The target is the UPF0122 protein BHW43_09035 from Phascolarctobacterium.

Target sequence: MSAEEIFAQRMRLGRLFDIYGGLLTAKQKQCLGLYFYDDLSLSEISEELGVSRQAVHDLLKRVEQLLERYEASLKVLSREEELHAKLQQAIDLLETPDEAKKDEAVQMLKELCNEGR

Starting nanobody, numbered sequentially along the chain: EVQLLESGGGEVQPGGSLRLSCAASGFTFSKYYMSWYRQAPGKQREWVSVILKRGTTYYAESVKGRFTISRDNAKNTLYLQMSSLRAEDTAVYYCAKHVEYYFSELLLYWGQGTLVTVKP

The two are predicted to dock like this:
Amino acid sequence: MSAEEIFAQRMRLGRLFDIYGGLLTAKQKQCLGLYFYDDLSLSEISEELGVSRQAVHDLLKRVEQLLERYEASLKVLSREEELHAKLQQAIDLLETPDEAKKDEAVQMLKELCNEGR
Amino acid sequence: EVQLLESGGGEVQPGGSLRLSCAASGFTFSKYYMSWYRQAPGKQREWVSVILKRGTTYYAESVKGRFTISRDNAKNTLYLQMSSLRAEDTAVYYCAKHVEYYFSELLLYWGQGTLVTVKP
Repeated sequence: MSAEEIFAQRMRLGRLFDIYGGLLTAKQKQCLGLYFYDDLSLSEISEELGVSRQAVHDLLKRVEQLLERYEASLKVLSREEELHAKLQQAIDLLETPDEAKKDEAVQMLKELCNEGR
Repeated sequence: EVQLLESGGGEVQPGGSLRLSCAASGFTFSKYYMSWYRQAPGKQREWVSVILKRGTTYYAESVKGRFTISRDNAKNTLYLQMSSLRAEDTAVYYCAKHVEYYFSELLLYWGQGTLVTVKP
């Protein structure tokens, strides 16, 4: 996995934690908060929580899988990203001085308004 | 108010070096991931590099081994050391503040950018 992919995955999991963290146990939330919000290493988390580094690793791995299962079912992040991407596309079209592109942007925005029904 | 002020851009020959700086204010600098992005004329803005709160760094493959991101938390300053510059590195470079403290990824805060031109 490239460094770019590793960073992207870290960002994704952090966003999933923001969205679904309330569904986690207190221990899971504590561990992930140390990892994502405080940017601690596995060894530092191990010392803070009084567990082995392997236990921290296993907990993070299991919670990652759990968060991905929540997202697969609920799709909160996916829908948010799709909305932002379509809004950005409409903005890009409107910043081009072209009446056909203006009409395309308006149609995209109307479709987005209807999707929430 | 968040302010990000980039500097250090200019013209350089291929193979040359530049050091970009980003002076940050209006937030607790050490609590946030900081990034460099760039935008070549007519192209979309692309990620260049990120430095995490504790100093871990990641680089886009196109710049790995040639660019070094760093930060000085005492001076609230982000740096990008650029070397072995090529024509394709010509772009406006932007300092960006993440909102990662809560990991709510709606928008990055951007500086105004600094132009780097690598003459052919």

All structures and effects on binding described here are a model's predictions, plausible perhaps, but not measured.

The first variant makes Y33L in CDR1 and Y101F in CDR3, and is predicted to leave binding about the same. Binder Y33 hydrogen bonds to target R10, while the shorter leucine has no stable partner. Binder Y101 only grazes target Y37, while the phenylalanine rests against both F36 and Y37. The loss and gain may cancel, or both may be small. The starting design remains the running best.

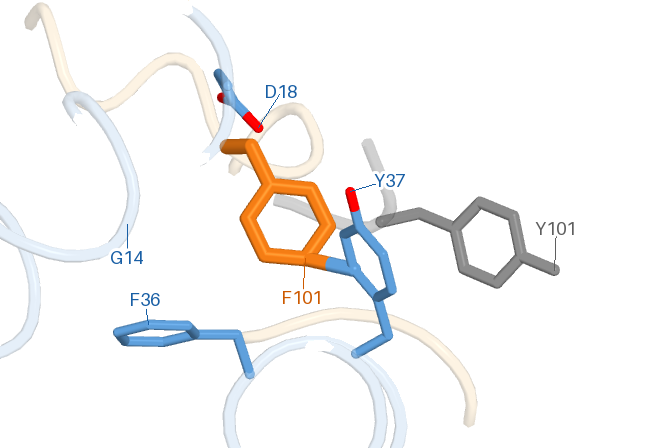
Y101F near target G14, D18, F36 and Y37, with the old binder laid onto the new pose, the old side chain gray, the new one orange and target residues blue. The close-ups each come from a single predicted structure, whose polar contacts are dashed; only those that persist from model to model count as bonds in the text.

H98I with E100R, both in CDR3, is predicted to be harmless but no help. The isoleucine packs against target F7, where the histidine only brushes M11, and the arginine hardly reaches M11. The pose shifts: binder Y101 gains target M11 and R12 and binder W47 trades F7 for A3, while other packing on target I6 and G14 is lost. Contacts seem merely redistributed, and neither edit is kept.

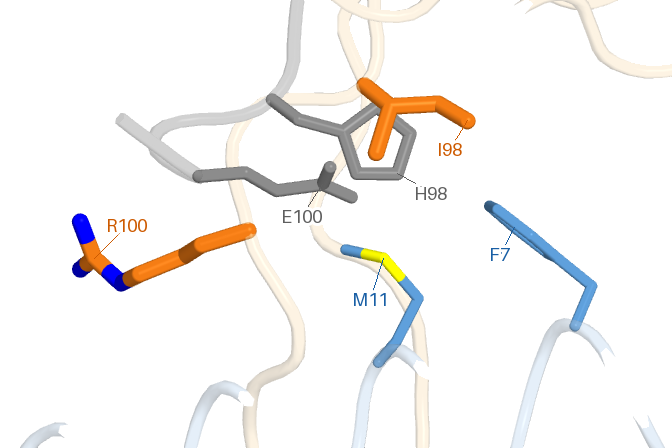
H98I and E100R beside target F7 and M11.

Pairing V50W in CDR2 with Y102M in CDR3 is predicted to weaken binding. Binder V50 sits against target F7, and binder Y102 lies at the fringe near target D18. The variant cannot be placed reliably, so its contacts are unknown. Tryptophan may be too bulky for the space beside F7, though the edits are not separated. Both are dropped.

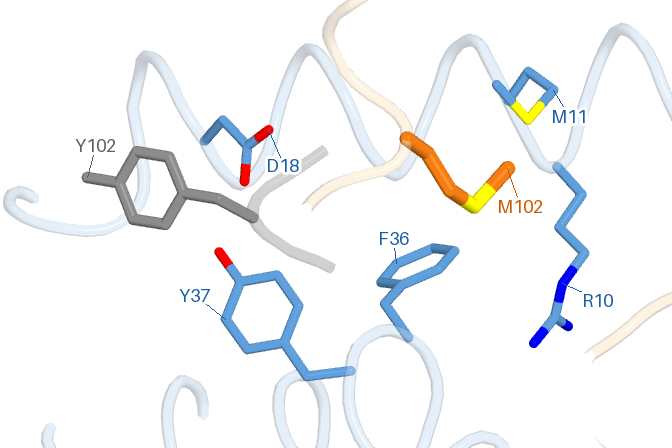
Y102M laid onto the earlier pose, with target R10, M11, D18, F36 and Y37.

The CDR3 edits H98L and S104N are predicted to be harmful. The original residues make only glancing contact, H98 with target M11 and S104 with target D18, and the variant has no dependable pose. The contacts do not explain the loss, and the starting design stays.

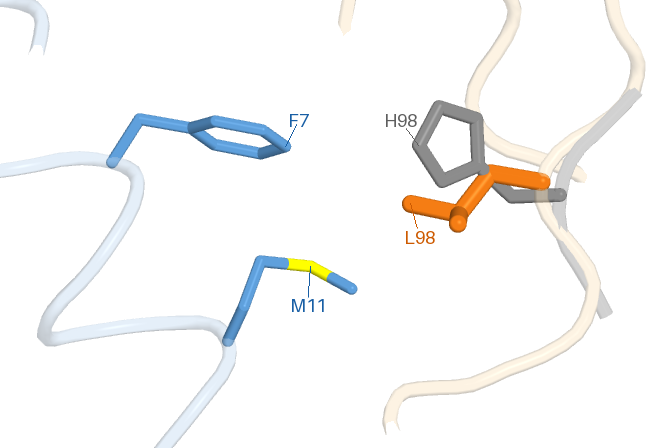
H98L laid onto the earlier pose, with target F7 and M11.

With K53L and R54Y in CDR2, binding is predicted to weaken. Binder K53 hydrogen bonds to the backbone of target Y37 and lies against D38, while binder R54 lies against target D39 and forms a salt bridge with E44. No trustworthy pose emerges for the variant. Removing both positive charges probably spoils the match to this acidic patch, and the edits are discarded.

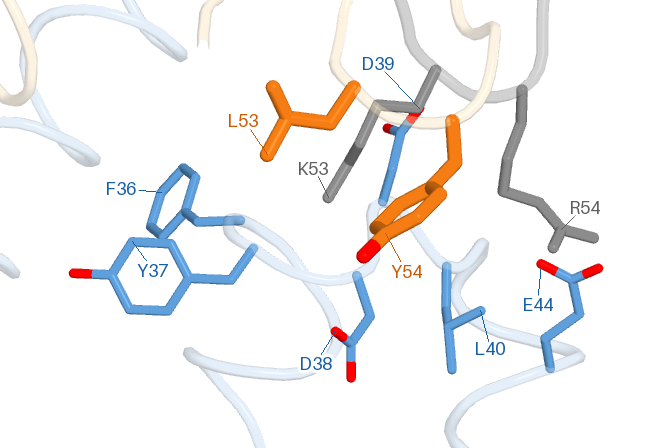
K53L and R54Y with target F36, Y37, D38, D39, L40 and E44.

K53R together with F103M is predicted to strengthen binding greatly. Binder R53 keeps the lysine's hydrogen bonds, adds one to the backbone of target F36 and forms a salt bridge with D39, as suits a guanidinium group that can donate in several directions. In CDR3, F103 covers target M11, G14, D18 and F36, whereas M103 lies on F7 and M11. Binder Y101 also gains target M11, and binder H98 takes up target F7 as binder W47 leaves it. The gain could come from the arginine, the rearranged CDR3 or both. This variant becomes the running best.

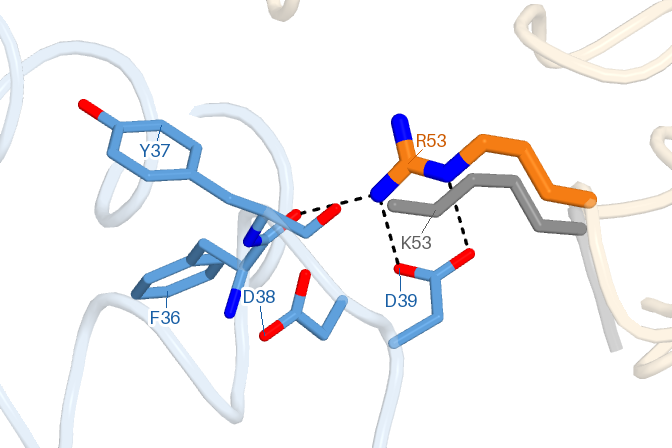
K53R with target F36, Y37, D38 and D39.

Combining R53K, H98I and L106Y is predicted to make little difference. The lysine gives up the salt bridge to target D39 and the bond to the F36 backbone, and binder Y33 loses its bond to target R10. Binder I98 meets target F7 as the histidine does. In CDR3, L106 only skims the helix around target H84, but Y106 settles on target F7 and M11, which may offset the polar losses. The running best is unchanged.

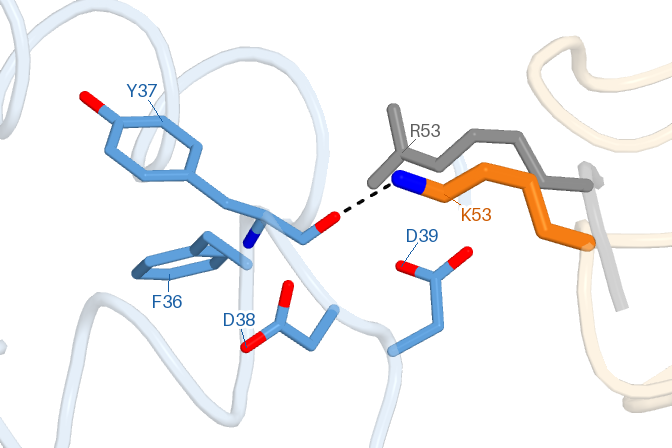
R53K beside target F36, Y37, D38 and D39.

R53K, M103F and E105S together are predicted to be very harmful. The lysine again loses the target D39 salt bridge and F36 backbone bond. Binder F103 spreads over target M11, G14, R15, F36 and Y37, and binder Y101 loses M11 and G14, which suggests that the two rings compete for one surface. Binder position 105 has no lasting contact in either form, so the two reversions are the likelier cause. None of the edits is kept.

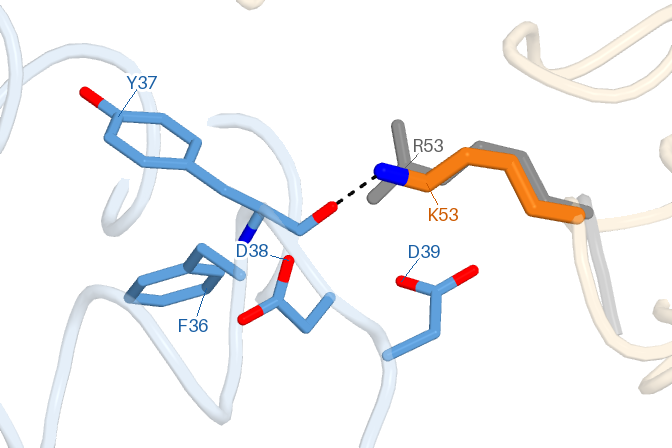
R53K against the target stretch from F36 to D39.

H98Q and V99P, in CDR3, are predicted to be helpful. Binder Q98 keeps the packing on target F7, and P99 lightly touches target M11 and R15, where the valine has no regular contact. Binder E100 no longer sits near the like-charged target D18, and binder Y102 moves from target H84 to D18, although binder Y101 loses a bond to the target F36 backbone. Since proline restricts the backbone, a better loop shape is a plausible reason. Both edits join the running best.

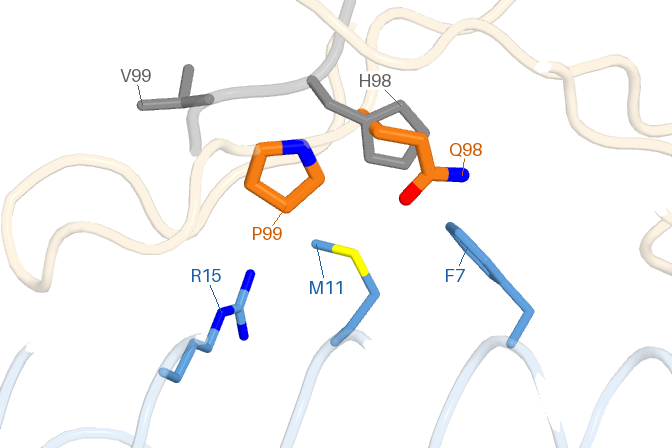
H98Q and V99P with target F7, M11 and R15.

A variant carrying Y33M, L52G and R54D is predicted to weaken binding severely. In the running best, Y33 packs against target F7, M11 and D39 and hydrogen bonds to R10 and D39. Binder L52 rests on target F7 and R10, and binder R54 pairs with target E44. The variant's placement is uncertain, but it removes a ring and a hydrophobic side chain and would bring a negative charge to the acidic patch. Any of these could hurt, and all are dropped.

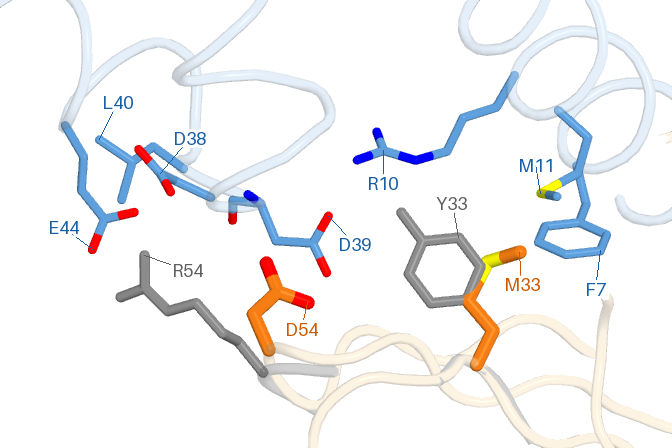
Y33M and R54D laid onto the earlier pose, with target F7, R10, M11, D39 and E44.

The prediction for R54Y with Y101W is weaker binding. Binder Y54 lies against target D38 and D39 but cannot replace the salt bridge to E44. Binder W101 retains target G14, R15, F36 and Y37 while exchanging M11 for D18. Either the lost charge pair or the lost hydrophobic contact could be responsible, and the running best stands.

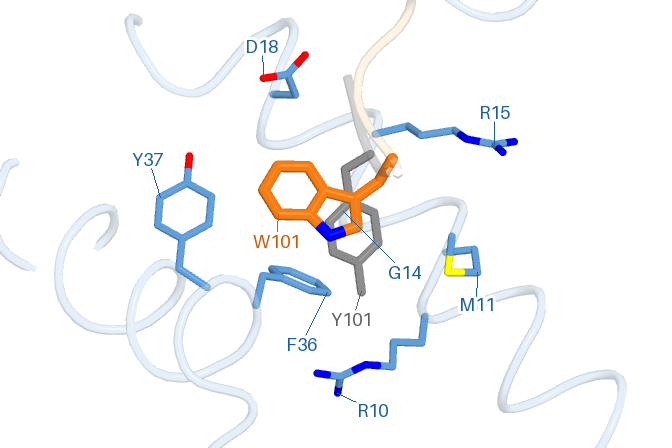
Y101W among target R10, M11, G14, R15, D18, F36 and Y37.

Y59I in CDR2, with Y102N and M103F in CDR3, is predicted to strengthen binding. Binder position 59 hardly touches target A3 before or after, and N102 has less contact with target D18 than the tyrosine. By now binder M103 sits on target I19 and E80, and the phenylalanine takes that same site, away from the surface under binder Y101. Y101 gains a hydrogen bond to target R10, while binder Y58 leaves target A3. The changed location may be why F103 is now acceptable, but no single edit can be credited. All three enter the running best.

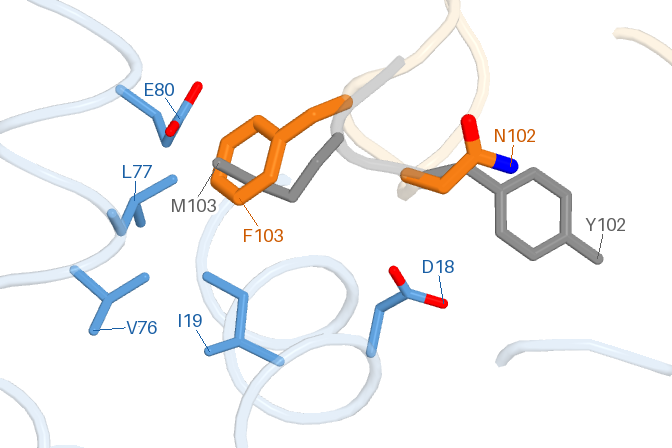
M103F and Y102N with target D18, I19, V76, L77 and E80.

In CDR2, L52R plus R53N is predicted to be harmful. Binder R52 takes over the salt bridge to target D39, but abandons the leucine's contact with F7 and lies close to the positive R10. Binder N53 merely rests on target D39, without the bonds to the F36 and Y37 backbone, and binder Y33 also loses D39. Moving the arginine one place along apparently does not reproduce its role, and neither edit is retained.

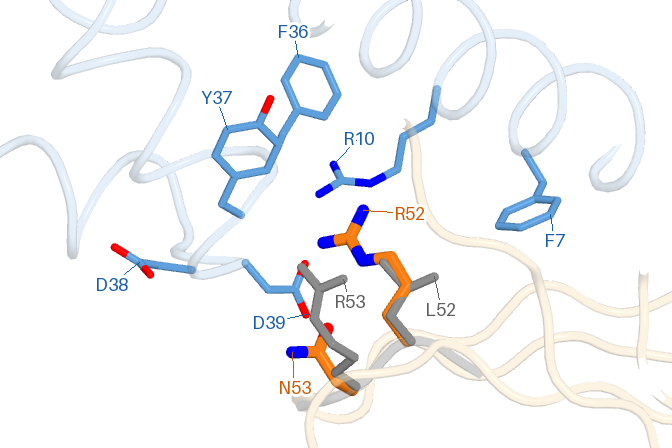
L52R and R53N with target F7, R10, F36, Y37, D38 and D39.

R54K and N102Q are together predicted to weaken binding. The lysine keeps the charge, but bonds to the backbone of target D38 and no longer pairs with E44. Binder Q102 moves onto target Y37, while binder Y101 gains target D18 but loses G14, F36 and its bond to R10. Even these conservative changes seem to disturb both loops' contacts. The running best stays.

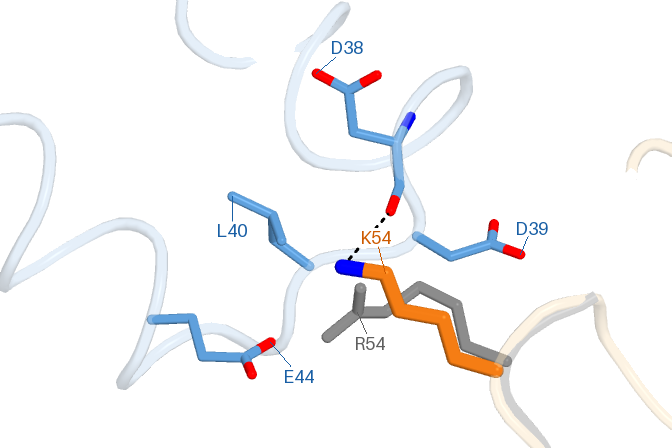
R54K with target D38, D39, L40 and E44.

For R53K with Y101E, binding is predicted to weaken sharply. Binder Y101 hydrogen bonds to target R10 and covers M11, G14, R15, F36 and Y37, of which the glutamate keeps only Y37. The lysine loses the target D39 salt bridge and F36 backbone bond. Because R53K is tolerated in one earlier combination, the loss of the ring is the likelier main cause. Both edits are set aside.

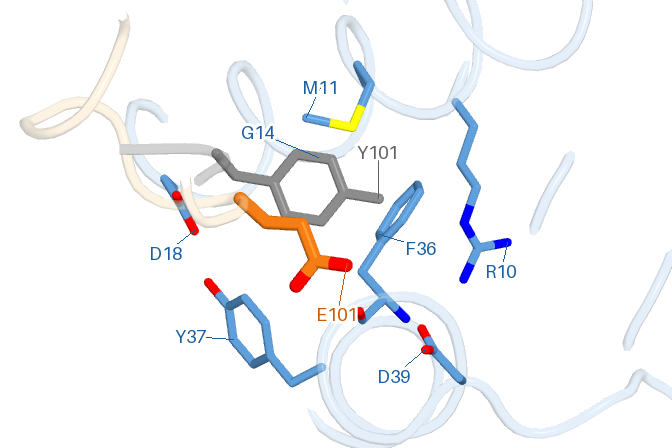
Y101E with target R10, M11, G14, D18, F36, Y37 and D39.

Y101G and F103Y are predicted to do great harm. With no side chain, binder G101 only brushes target R15 and D18. Binder Y103 stays on target E80 but swaps the hydrophobic I19 for the acidic E81. The binder still has R53 here, which adds weight to the inference that the Y101 ring matters, though F103Y may contribute. Neither is carried forward.

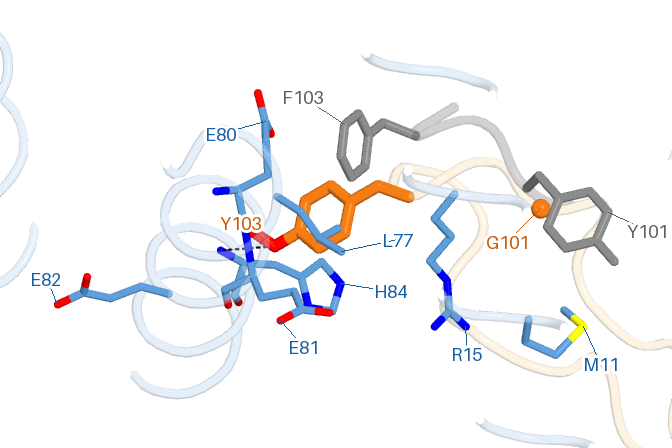
Y101G and F103Y with target M11, R15, L77, E80, E81, E82 and H84.

The pair F103N and L106N is predicted to be harmless, without any gain. Binder N103 keeps target E80 and loses I19. Binder L106 lies on target R15 and H84, and N106 gives up R15 while adding a hydrogen bond to H84. This side of the interface appears to accept small polar residues. The running best keeps F103 and L106.

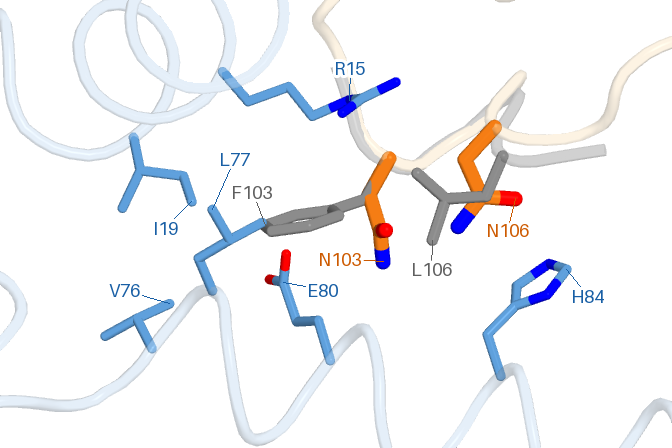
F103N and L106N with target R15, I19, V76, L77, E80 and H84.

Y58W in CDR2 with Y101L is predicted to weaken binding. Binder W58 adds target A3 and R10 to the tyrosine's I6 and F7, though binder L52 loses F7. Binder L101 holds target M11, G14 and F36, but not R15, Y37 or the bond to R10. Leucine seems to do only part of the tyrosine's job, and the broader contact from tryptophan does not rescue the variant. The edits are not adopted.

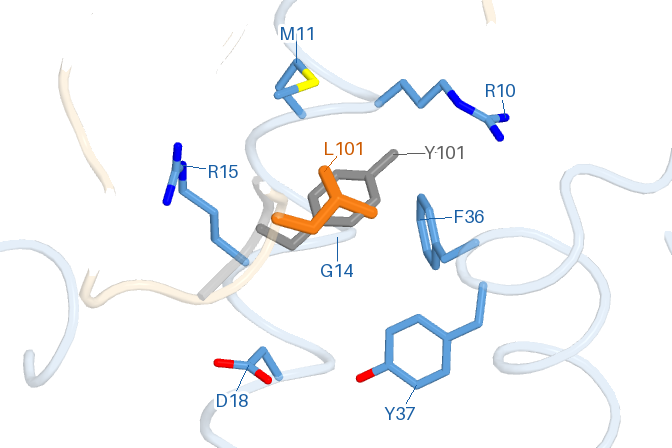
Y101L among target R10, M11, G14, R15, D18, F36 and Y37.

Y33F, R53K and Y101R in combination are predicted to be very harmful. Binder F33 lacks the hydroxyl that bonds to target D39, and its packing on F7, M11 and D39 goes too. Binder K53 retains only the bond to the target Y37 backbone. Binder R101 touches only target Y37, perhaps because its charge is unwelcome near target R10 and R15. All three CDRs lose contacts, so the blame cannot be divided, and the running best is unchanged.

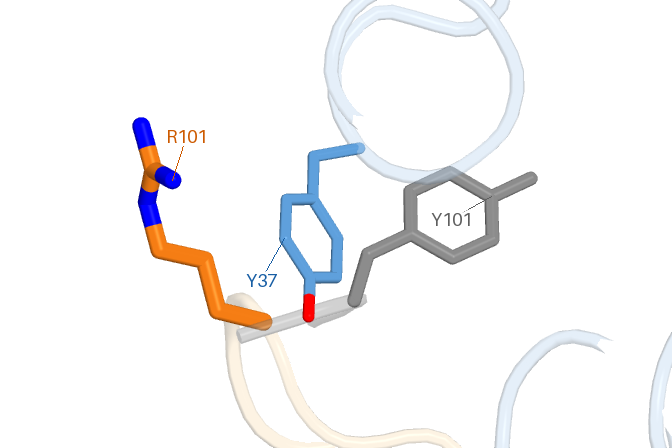
Y101R with target Y37, the old binder laid onto the new pose.

The best design overall is the variant that introduces Y59I, Y102N and M103F. It differs from the start by K53R, Y59I, H98Q, V99P and Y102N, with position 103 back at phenylalanine. Its interface is modelled with confidence, and it is predicted to bind far more strongly than the starting nanobody.

Final sequence: EVQLLESGGGEVQPGGSLRLSCAASGFTFSKYYMSWYRQAPGKQREWVSVILRRGTTYIAESVKGRFTISRDNAKNTLYLQMSSLRAEDTAVYYCAKQPEYNFSELLLYWGQGTLVTVKP

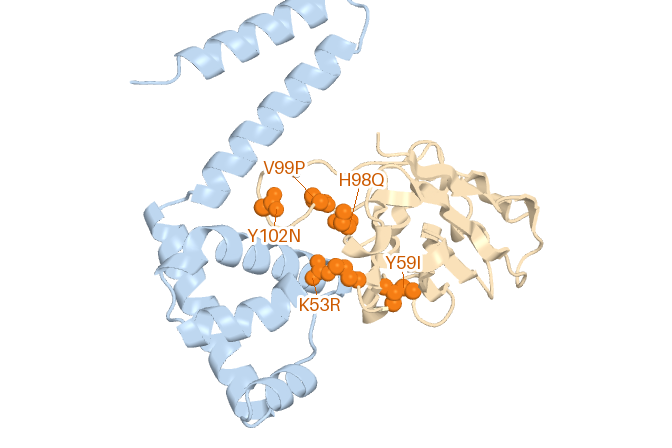
The whole final complex, with the target pale blue, the binder pale orange and the side chains that differ from the start as orange spheres.

The predictions favor a binder that meets the target's acidic patch with arginines and covers the adjacent helical surface with a tyrosine, although every variant combines edits and the individual roles are inferred. Binder R53 ties the backbone of target F36 and Y37 to D39, and binder R54 reaches target E44. Lysine makes neither salt bridge, and at 53 it breaks even only alongside new packing elsewhere. Binder Y101 spans target M11, G14, R15, F36 and Y37 and bonds to R10. Once it occupies that surface, variants with tryptophan or leucine there are predicted to bind more weakly, and those with glutamate, arginine or glycine far more weakly.

Around target F7, the favored arrangement is binder Y33, V50, L52, Y58 and Q98, with Y33 also bonding to target D39 and framework W47 resting on target A3 and E4. In CDR3, the predictions prefer Q98 with P99, and leave latitude at 103 and 106, where hydrophobic residues and asparagines fare about equally. They argue against removing or reversing the positive charges at binder 53 and 54, placing a bulky residue at 50 or an arginine at 52 beside target R10, and making any neighbouring CDR3 edit that pushes binder Y101 off its surface.